# Side-chain substitutions in a nanobody against a virulence factor domain-containing protein

A strand-borne tryptophan is the most distinctive residue of this site on a virulence factor domain-containing protein. A second tryptophan and several polar side chains lie on the strands with it, beside helices bearing acidic residues. The binder is a 125-residue nanobody. All structures are models, and computation rather than experiment decides whether a change strengthens, weakens or maintains binding.

Target sequence: MINIKIMYWKEIPVQILVEDSCIKRSVELDQRFQQAVDSIAMFDGSMGTDAYLDGWQWIESKSNMTLEIAIDKLTKYYNEGVPDNFVSNIRDQIKNGSRNESPGSIEKWINHDKPI

Starting nanobody: QVQLQESGGGLVQPGGSLRLSCAASGFTVSRAAMGWFRQAPGKEREFVAASAWSRGTTNYADSVKGRFTISTDNAKNTVYLQMNSLNSGDTAVYYCAANDFAYYPSSKEELYNYWGQGTQVTVSS

Here is the predicted structure of the unmutated complex.
């Protein structure tokens, strides 16, 4: 049994942390995710305000996968699965008032099952 | 693996100064969010200062603004807390904390995934 924590800024994932009783390991997702945070925070007016700082959170879950398999599957899930146009999709949602800022909301755009 | 080791605590007179050090291993402080927290006896742990060095940003608790300064020595992979104009309200165990991939100087302790064991600072007349 391992613990998995995913760091989000609002709906955008940026970092995966996995741990068991012995080991804690962290990996950063592709740079496009942090770049998306920067772009959206400027677009939605969060940049330079408390809303930007308040947007960061860990989302925890547990898994029976090994630490190495969990990292591999989760990084592939986000890095390969999130569409290239996801930033444009978020901007469109902001413009039309349909944005869901909750962690997990953009995962509906990924064409395969979440490994956890 | 990731380790944080605080040092530099001690006994100091009111109005005095002290510099705390936090030696980091297993990650690069210049790419991390680094924070200092403190806990006085019988109180909840509270935020003191943080920096997100990749963005050149800092964040300070109101109670320490203008008196405390967070800085780094990248060659030693070490974070410092310079504490000036100390008063009895600064007496606490001081903890170093890190998030090895963060770009924000968060005041929320739950966002830091690595912690040191603490160093005692005592301000007494």
């Amino acid at each position: 049994m391992i613990n998995i924590k995913i760091m989000y800024w609002k709906e955008i994932p940026v970092q995966i942390l996995v741990e068991d009783s012995c080991i804690k390991r962290s990996v950063e997702l592709d740079q496009r995710f942090q770049q998306a945070v920067d772009s959206i925070a400027m677009f939605d007016g969060s940049m330079g305000t408390d809303a930007y700082l308040d947007g960061w959170q860990w989302i925890e879950s547990k898994s029976n996968m090994t630490l190495e398999i969990a990292i591999d599957k989760l990084t592939k899930y986000y890095n390969e699965g999130v569409p290239d146009n996801f930033v444009s999709n978020i901007r469109d949602q902001i413009k039309n008032g349909s944005r869901n800022e909750s962690p997990g909301s953009i995962e509906k755009w990924i064409n395969h099952d979440k490994p956890i | 693996q990731v380790q944080l080791q605080e040092s530099g605590g001690g006994l100091v007179q009111p109005g005095g100064s002290l510099r705390l050090s936090c030696a980091a291993s297993g990650f690069t402080v210049s790419r991390a969010a680094m924070g200092w927290f403190r806990q006085a006896p019988g109180k909840e742990r509270e935020f003191v200062a943080a920096s997100a060095w990749s963005r050149g940003t800092t964040n300070y608790a109101d109670s320490v603004k203008g008196r405390f300064t967070i800085s780094t020595d990248n060659a030693k992979n070490t974070v410092y807390l310079q504490m000036n104009s100390l008063n009895s309200g600064d007496t606490a165990v001081y903890y170093c904390a890190a998030n090895d991939f963060a770009y924000y100087p968060s005041s929320k302790e739950e966002l830091y995934n690595y912690w040191g064991q603490g160093t005692q600072v005592t301000v007494s007349s």

Numbering is sequential along each chain and follows no antibody scheme. Every substitution is in the binder, at position 55 in CDR2 or elsewhere in CDR3. Each design is compared with the baseline, the best sequence so far.

## 1. Phe101Gly and Asn113Phe

Phe101 lies against target Gln15, Ser26, Val27 and Glu28. Asn113 rests on target Trp58 and hydrogen-bonds through its backbone to target Lys24. Predicted binding is greatly reduced, and no reliable pose emerges. Glycine removes a packing surface while phenylalanine adds bulk elsewhere, and either could be responsible.

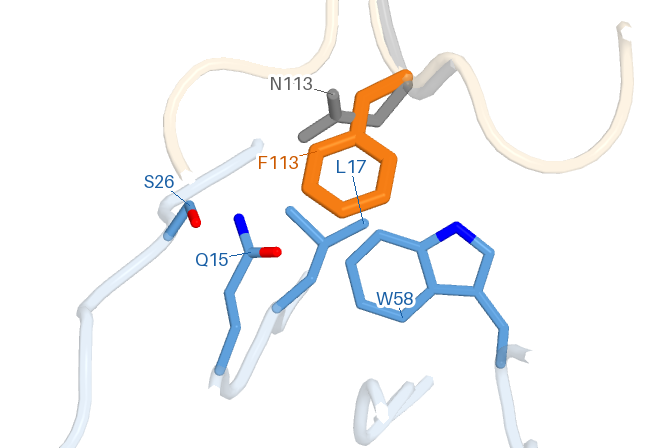
Asn113Phe, laid onto the earlier design's pose near target Gln15, Leu17, Ser26 and Trp58, with the old side chain gray, the new one orange and target residues blue. Here and below, any dashes link polar atoms that lie close in one sampled model; some don't hold up in repeat predictions, and the text doesn't count them.

## 2. Phe101Leu and Asn113His

The same positions, facing target Gln15 and Trp58 respectively, receive leucine and histidine. The pair is predicted to impair binding severely. The binder cannot be placed with confidence, so there are no contacts to explain the loss.

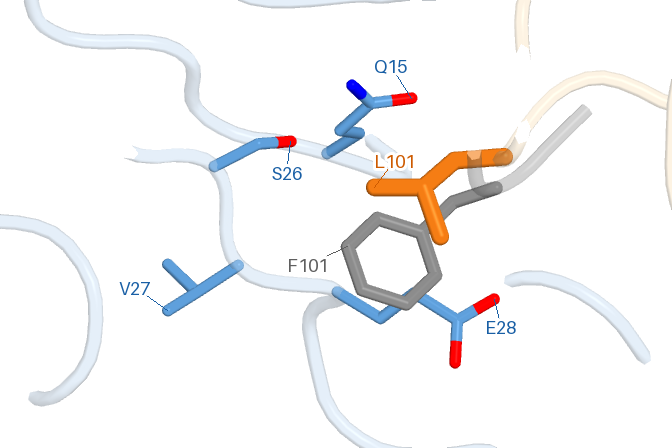
Phe101Leu beside target Gln15, Ser26, Val27 and Glu28.

## 3. Asn99Thr and Leu111Asp

Asn99 hydrogen-bonds to target Gln15. Leu111 lies on target Trp56, with a backbone hydrogen bond to target Trp58. Predicted binding falls sharply, and the pose is uncertain. Burying a carboxylate against tryptophan is probably costly, although threonine may also fail to reach the glutamine.

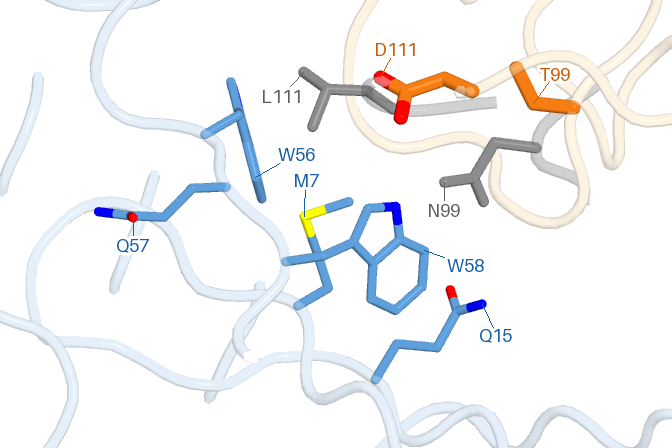
Leu111Asp and Asn99Thr with target Met7, Gln15, Trp56, Gln57 and Trp58.

## 4. Asn99His and Tyr104Asn

Asn99 is a hydrogen-bond partner of target Gln15, and Tyr104 sits against target Trp56. Replacing both is predicted to impair binding heavily, leaving no dependable model. Loss of aromatic packing and altered hydrogen-bond geometry are both plausible causes.

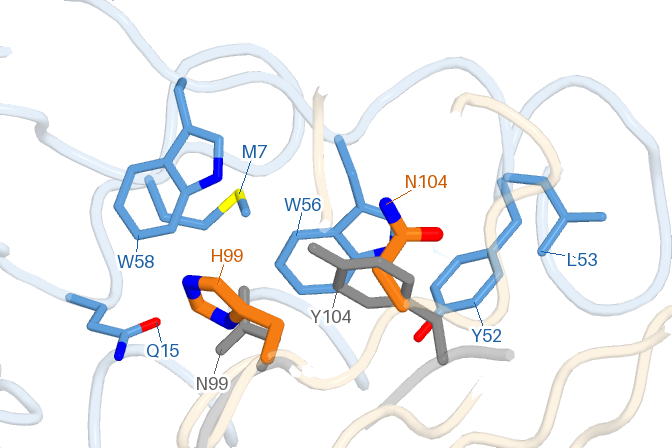
Tyr104Asn and Asn99His near target Gln15, Tyr52, Leu53 and Trp56.

## 5. Arg55Pro and Tyr114Phe

Arg55 forms a salt bridge with target Asp38, while Tyr114 leans on target Lys24. Predicted binding is reduced, and the placement is unreliable. Proline cannot supply the charge pair and phenylalanine lacks the hydroxyl, but their effects are not separable.

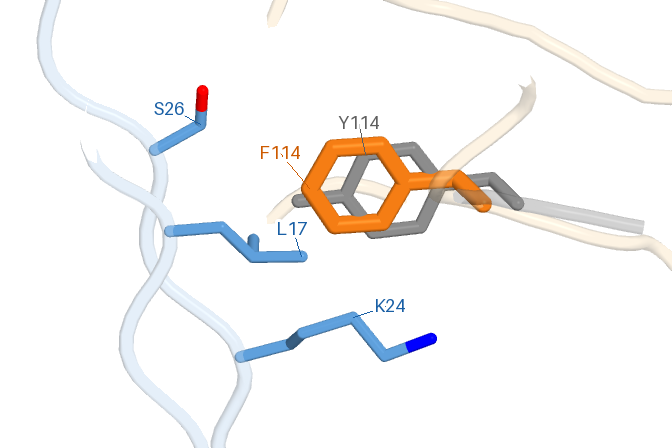
Tyr114Phe beside target Leu17, Lys24 and Ser26.

## 6. Asn113Gln

Asn113, which contacts target Lys24 and Trp58, is lengthened by a methylene group. Predicted binding is greatly reduced, with no trustworthy pose. The old contacts do not explain this, since glutamine can offer the same backbone hydrogen bond. Similar chemistry evidently does not guarantee a similar fit.

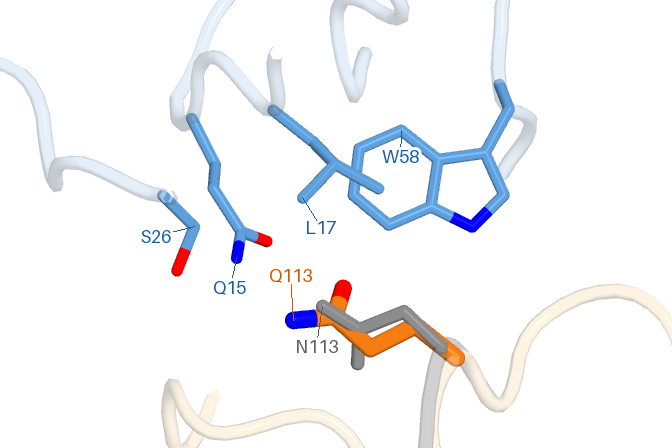
Asn113Gln with target Gln15, Leu17, Ser26 and Trp58.

## 7. Pro105Ala and Asn113Tyr

Pro105 only grazes target Leu53, and Asn113 bridges target Lys24 and Trp58. The pair is predicted to improve binding and becomes the baseline.

Ala105 makes no persistent contact. Tyr113 lies against target Leu17, Ser26 and Trp58 and hydrogen-bonds to target Gln15 and Ser26. Binder Tyr103 gains packing on target Val14, Gln15 and Trp56 but loses its hydrogen bond to target Glu28. Binder Asp100 releases target Gln15, and binder Tyr104 leaves target Trp56. The gain could come from the tyrosine's reach or from a loop freed of proline.

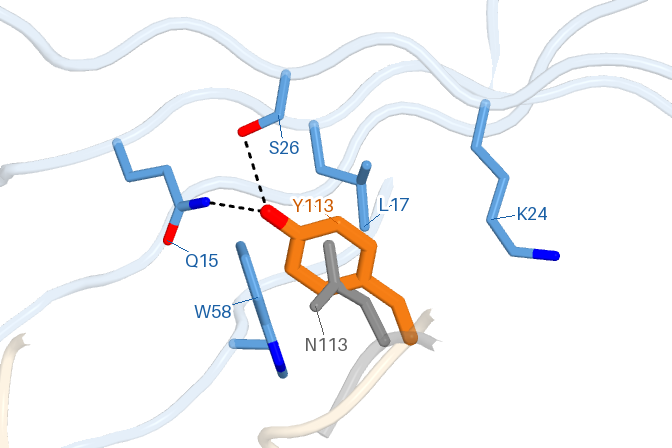
Asn113Tyr among target Gln15, Leu17, Lys24, Ser26 and Trp58.

## 8. Phe101Val and Tyr113Asn

Phe101 covers target Gln15 and Ser26 through Glu28, while Tyr113 spans target Gln15, Leu17, Ser26 and Trp58. Predicted binding is improved, and this sequence, still carrying Ala105, is the new baseline.

Val101 keeps the packing on target Gln15 and Glu28, and Asn113 recovers its backbone bond to target Lys24. Binder Asp100 now hydrogen-bonds to target Gln15 and Ser26, and binder Arg55 to target Gln34. The smaller side chains may give the aspartate access to those polar groups.

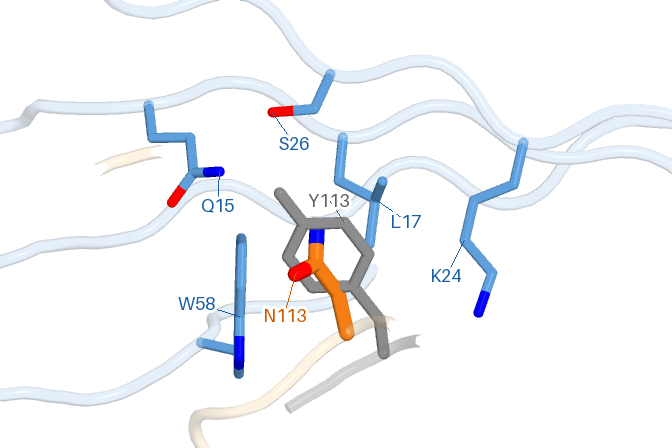
Tyr113Asn among target Gln15, Leu17, Lys24, Ser26 and Trp58.

## 9. Ser107Gly and Tyr114Arg

Ser107 has no lasting target contact, whereas Tyr114 rests on target Lys24. Predicted binding drops steeply, and no pose is well supported. Arginine may be repelled by the lysine, and glycine may loosen the loop.

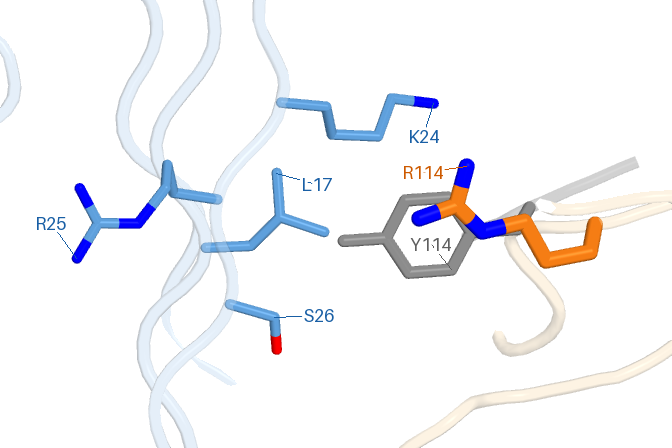
Tyr114Arg near target Leu17, Lys24, Arg25 and Ser26.

## 10. Tyr103Met and Ser107Gly

Tyr103 now lies on target Met7 and Trp56, with a backbone hydrogen bond to target Tyr52, and Ser107 makes no regular contact. These substitutions are predicted to impair binding. Met103 merely brushes target Gln34, and Gly107 stays unengaged. The loss may reflect packing that nothing replaces, or added flexibility at either position.

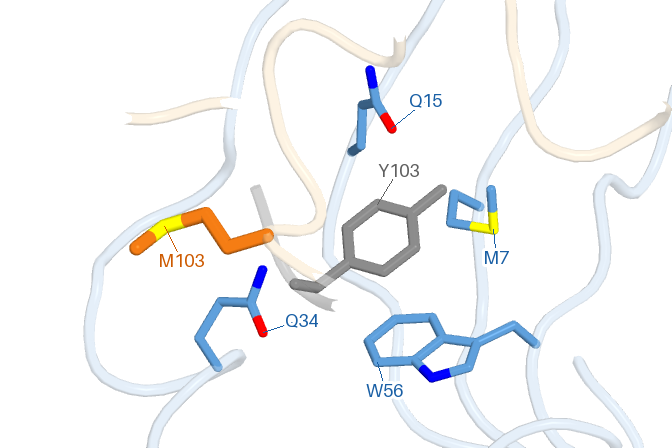
Tyr103Met with target Met7, Gln15, Gln34 and Trp56.

## 11. Tyr114Leu

Tyr114, whose ring meets target Lys24, becomes leucine. Predicted binding is reduced. Leu114 holds no stable contact, and binder Asp100 loses its hydrogen bond to target Gln15. A flat ring probably suits the lysine's long side chain better than a shorter, branched group does.

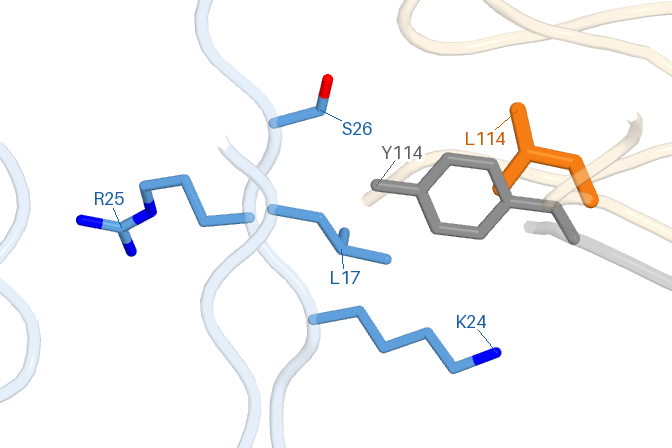
Tyr114Leu beside target Leu17, Lys24, Arg25 and Ser26.

## 12. Arg55Tyr and Leu111Pro

Arg55 engages target Gln34 and Asp38, and Leu111 sits on target Met7 and Trp56. The combination is predicted to impair binding severely, and the complex is poorly defined. Tyrosine forfeits the salt bridge, while proline shortens the nonpolar side chain and constrains the backbone. Either may suffice.

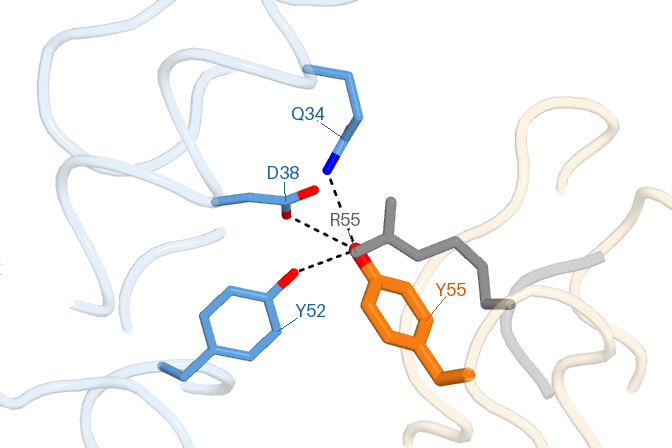
Arg55Tyr near target Gln34, Asp38 and Tyr52.

## 13. Ser106Val and Lys108Arg

Ser106 has no consistent partner. Lys108 runs along target Leu53 and forms a salt bridge with target Asp54. Predicted binding is reduced. Val106 is likewise unengaged, and Arg108 hydrogen-bonds to the backbone of target Leu53 and Trp56 instead of pairing with the aspartate. Keeping the charge does not keep the salt bridge, which may explain the loss, though valine could contribute.

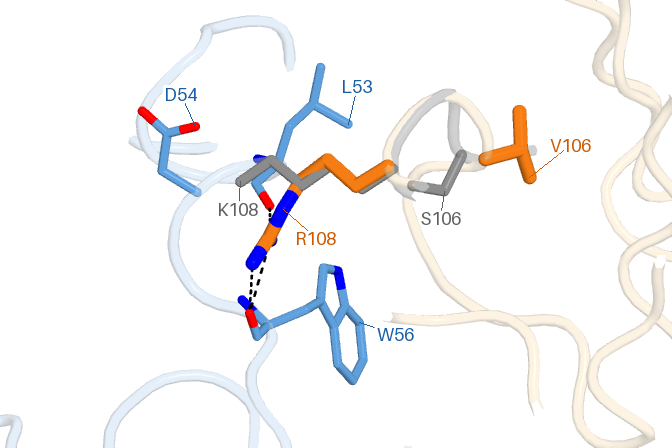
Lys108Arg and Ser106Val with target Leu53, Asp54 and Trp56.

## 14. Val101Ala and Tyr104Leu

Val101 touches target Gln15 and Glu28, and Tyr104 now lies against target Tyr52 and Leu53. Predicted binding is greatly reduced. Ala101 keeps both partners, but Leu104 retains only target Tyr52. Target Gln34 loses its hydrogen bonds to binder Arg55 and the binder Ala102 backbone. Trimming both side chains may leave the loop poorly seated.

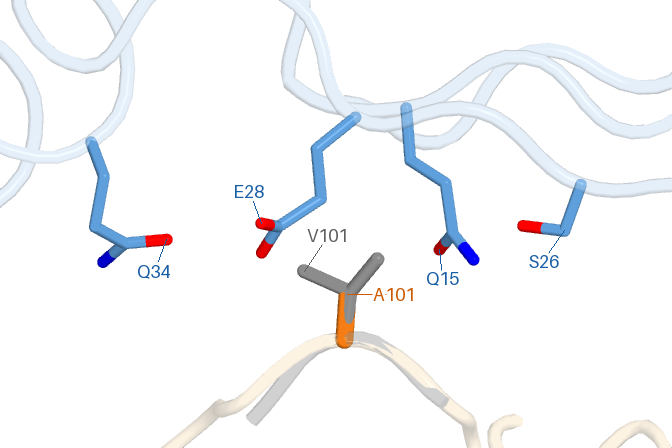
Val101Ala near target Gln15, Ser26, Glu28 and Gln34.

## 15. Asp100Phe

Asp100 hydrogen-bonds to target Gln15 and Ser26. Phenylalanine here is predicted to impair binding greatly. Phe100 rests on target Ser26 but cannot replace those bonds. Binder Asn99 also loses its bond to target Gln15, and binder Arg55 and Ala102 lose theirs to target Gln34. New packing of binder Asn113 on target Leu17 does not compensate, suggesting that the aspartate supports a wider polar network.

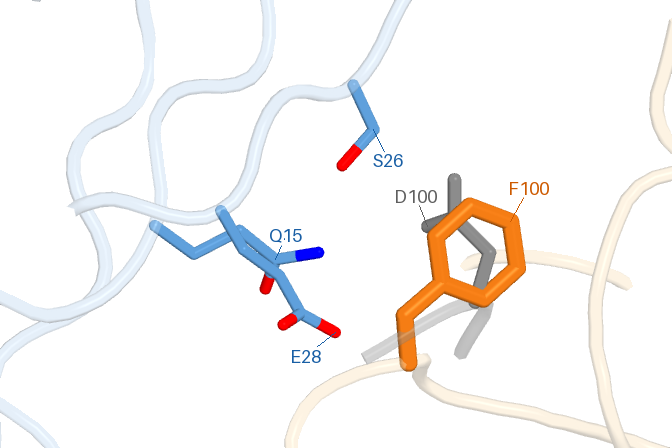
Asp100Phe with target Gln15, Ser26 and Glu28.

## 16. Leu111Arg

Leu111, nestled against target Met7 and Trp56, becomes arginine. Predicted binding falls sharply, and no credible pose remains. This single substitution suggests that the nonpolar patch accommodates charge poorly, consistent with the earlier pair containing Leu111Asp.

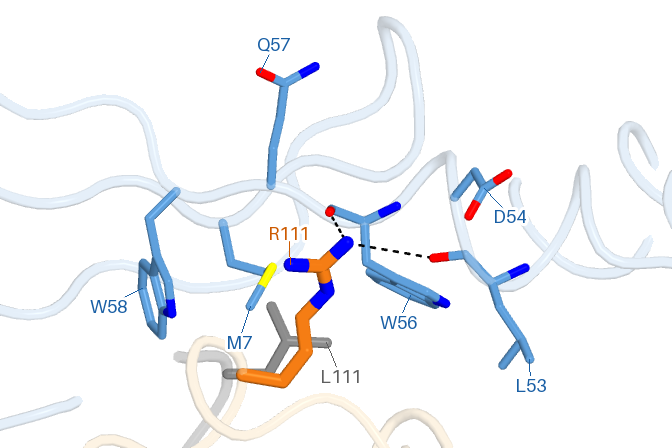
Leu111Arg near target Met7, Leu53, Asp54, Trp56 and Trp58.

## 17. Tyr103Pro

Tyr103 contacts target Met7 and Trp56, and its backbone bonds to target Tyr52. Proline is predicted to improve binding greatly, and this design becomes the baseline.

Pro103 only skims target Gln34 and Tyr52, but its neighbours take over the packing: binder Ala102 meets target Trp56, and binder Tyr104 gains target Met7 while leaving target Tyr52. Target Gln34 now bonds to the binder Val101 backbone instead of binder Arg55 and Ala102. Proline probably fixes a favorable turn, which the flexible methionine tried earlier would not.

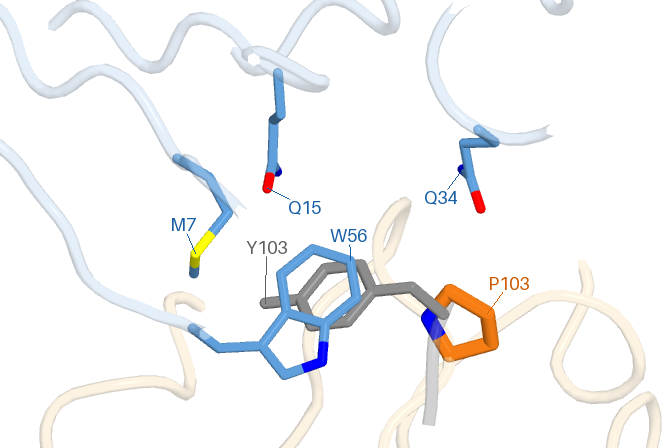
Tyr103Pro with target Met7, Gln15, Gln34 and Trp56.

## 18. Ala105Leu and Tyr114Leu

Ala105 lightly touches target Leu53, and Tyr114 lies against target Lys24 and Ser26. Predicted binding is greatly reduced, with no reliable placement. Tyr114Leu was already unfavorable alone. The larger loss here may reflect crowding by Leu105 or the changed baseline.

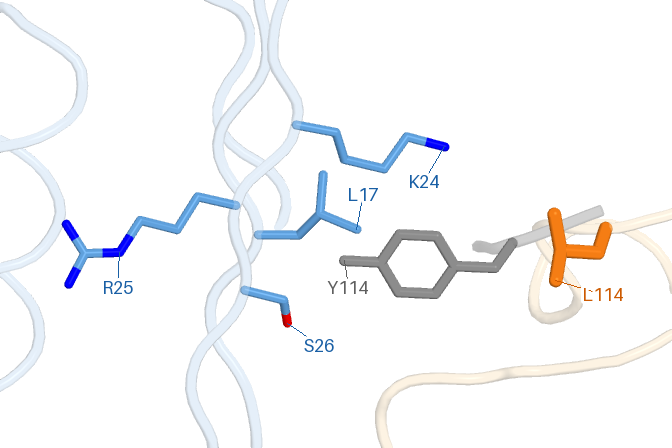
Tyr114Leu beside target Leu17, Lys24, Arg25 and Ser26.

## The best design

Design 17 is the best overall, carrying Phe101Val, Tyr103Pro and Pro105Ala. Its predicted binding is greatly improved over the start, and its interface is modelled with confidence.

Final nanobody: QVQLQESGGGLVQPGGSLRLSCAASGFTVSRAAMGWFRQAPGKEREFVAASAWSRGTTNYADSVKGRFTISTDNAKNTVYLQMNSLNSGDTAVYYCAANDVAPYASSKEELYNYWGQGTQVTVSS

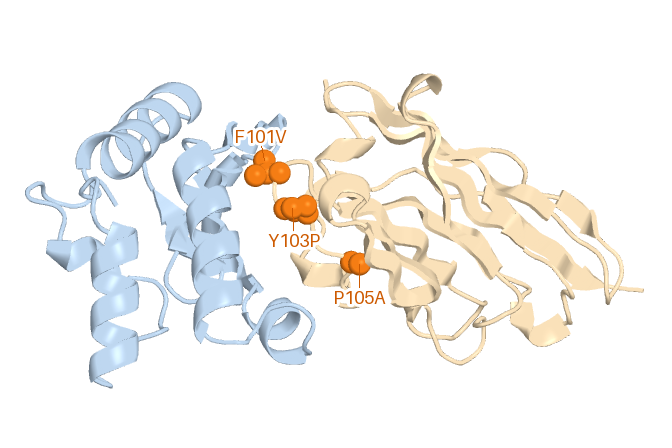
The final complex, with the target pale blue, the binder pale orange and side chains that differ from the start shown as orange spheres.

## What the target wants from a binder

The predictions favor nonpolar cover for target Met7 and Trp56, supplied by binder Leu111 and Tyr104, with Ala102 also against the tryptophan. Proline at binder position 103 appears to arrange this surface, alongside a compact valine at 101 and alanine at 105, though those two were adopted only within pairs.

Target Gln15 and Ser26 favor small polar partners: binder Asp100 bonds to both and Asn99 to the glutamine. Binder Tyr114 provides a ring for target Lys24 and Ser26. Backbone hydrogen bonds link binder Val101 to target Gln34, binder Glu110 and Leu111 to target Trp58, and binder Asn113 to target Lys24. Positive side chains meet the acidic residues, with binder Arg31 in CDR1 at target Glu28, binder Arg55 at target Asp38 and binder Lys108 at target Asp54.

The clearest things to avoid in the binder, each predicted to impair binding on its own, are arginine at 111, phenylalanine at 100, glutamine at 113 and leucine at 114. Replacements at 55, 99, 104 and 108 also fare poorly, but only in pairs, so the case for preserving those residues is less certain.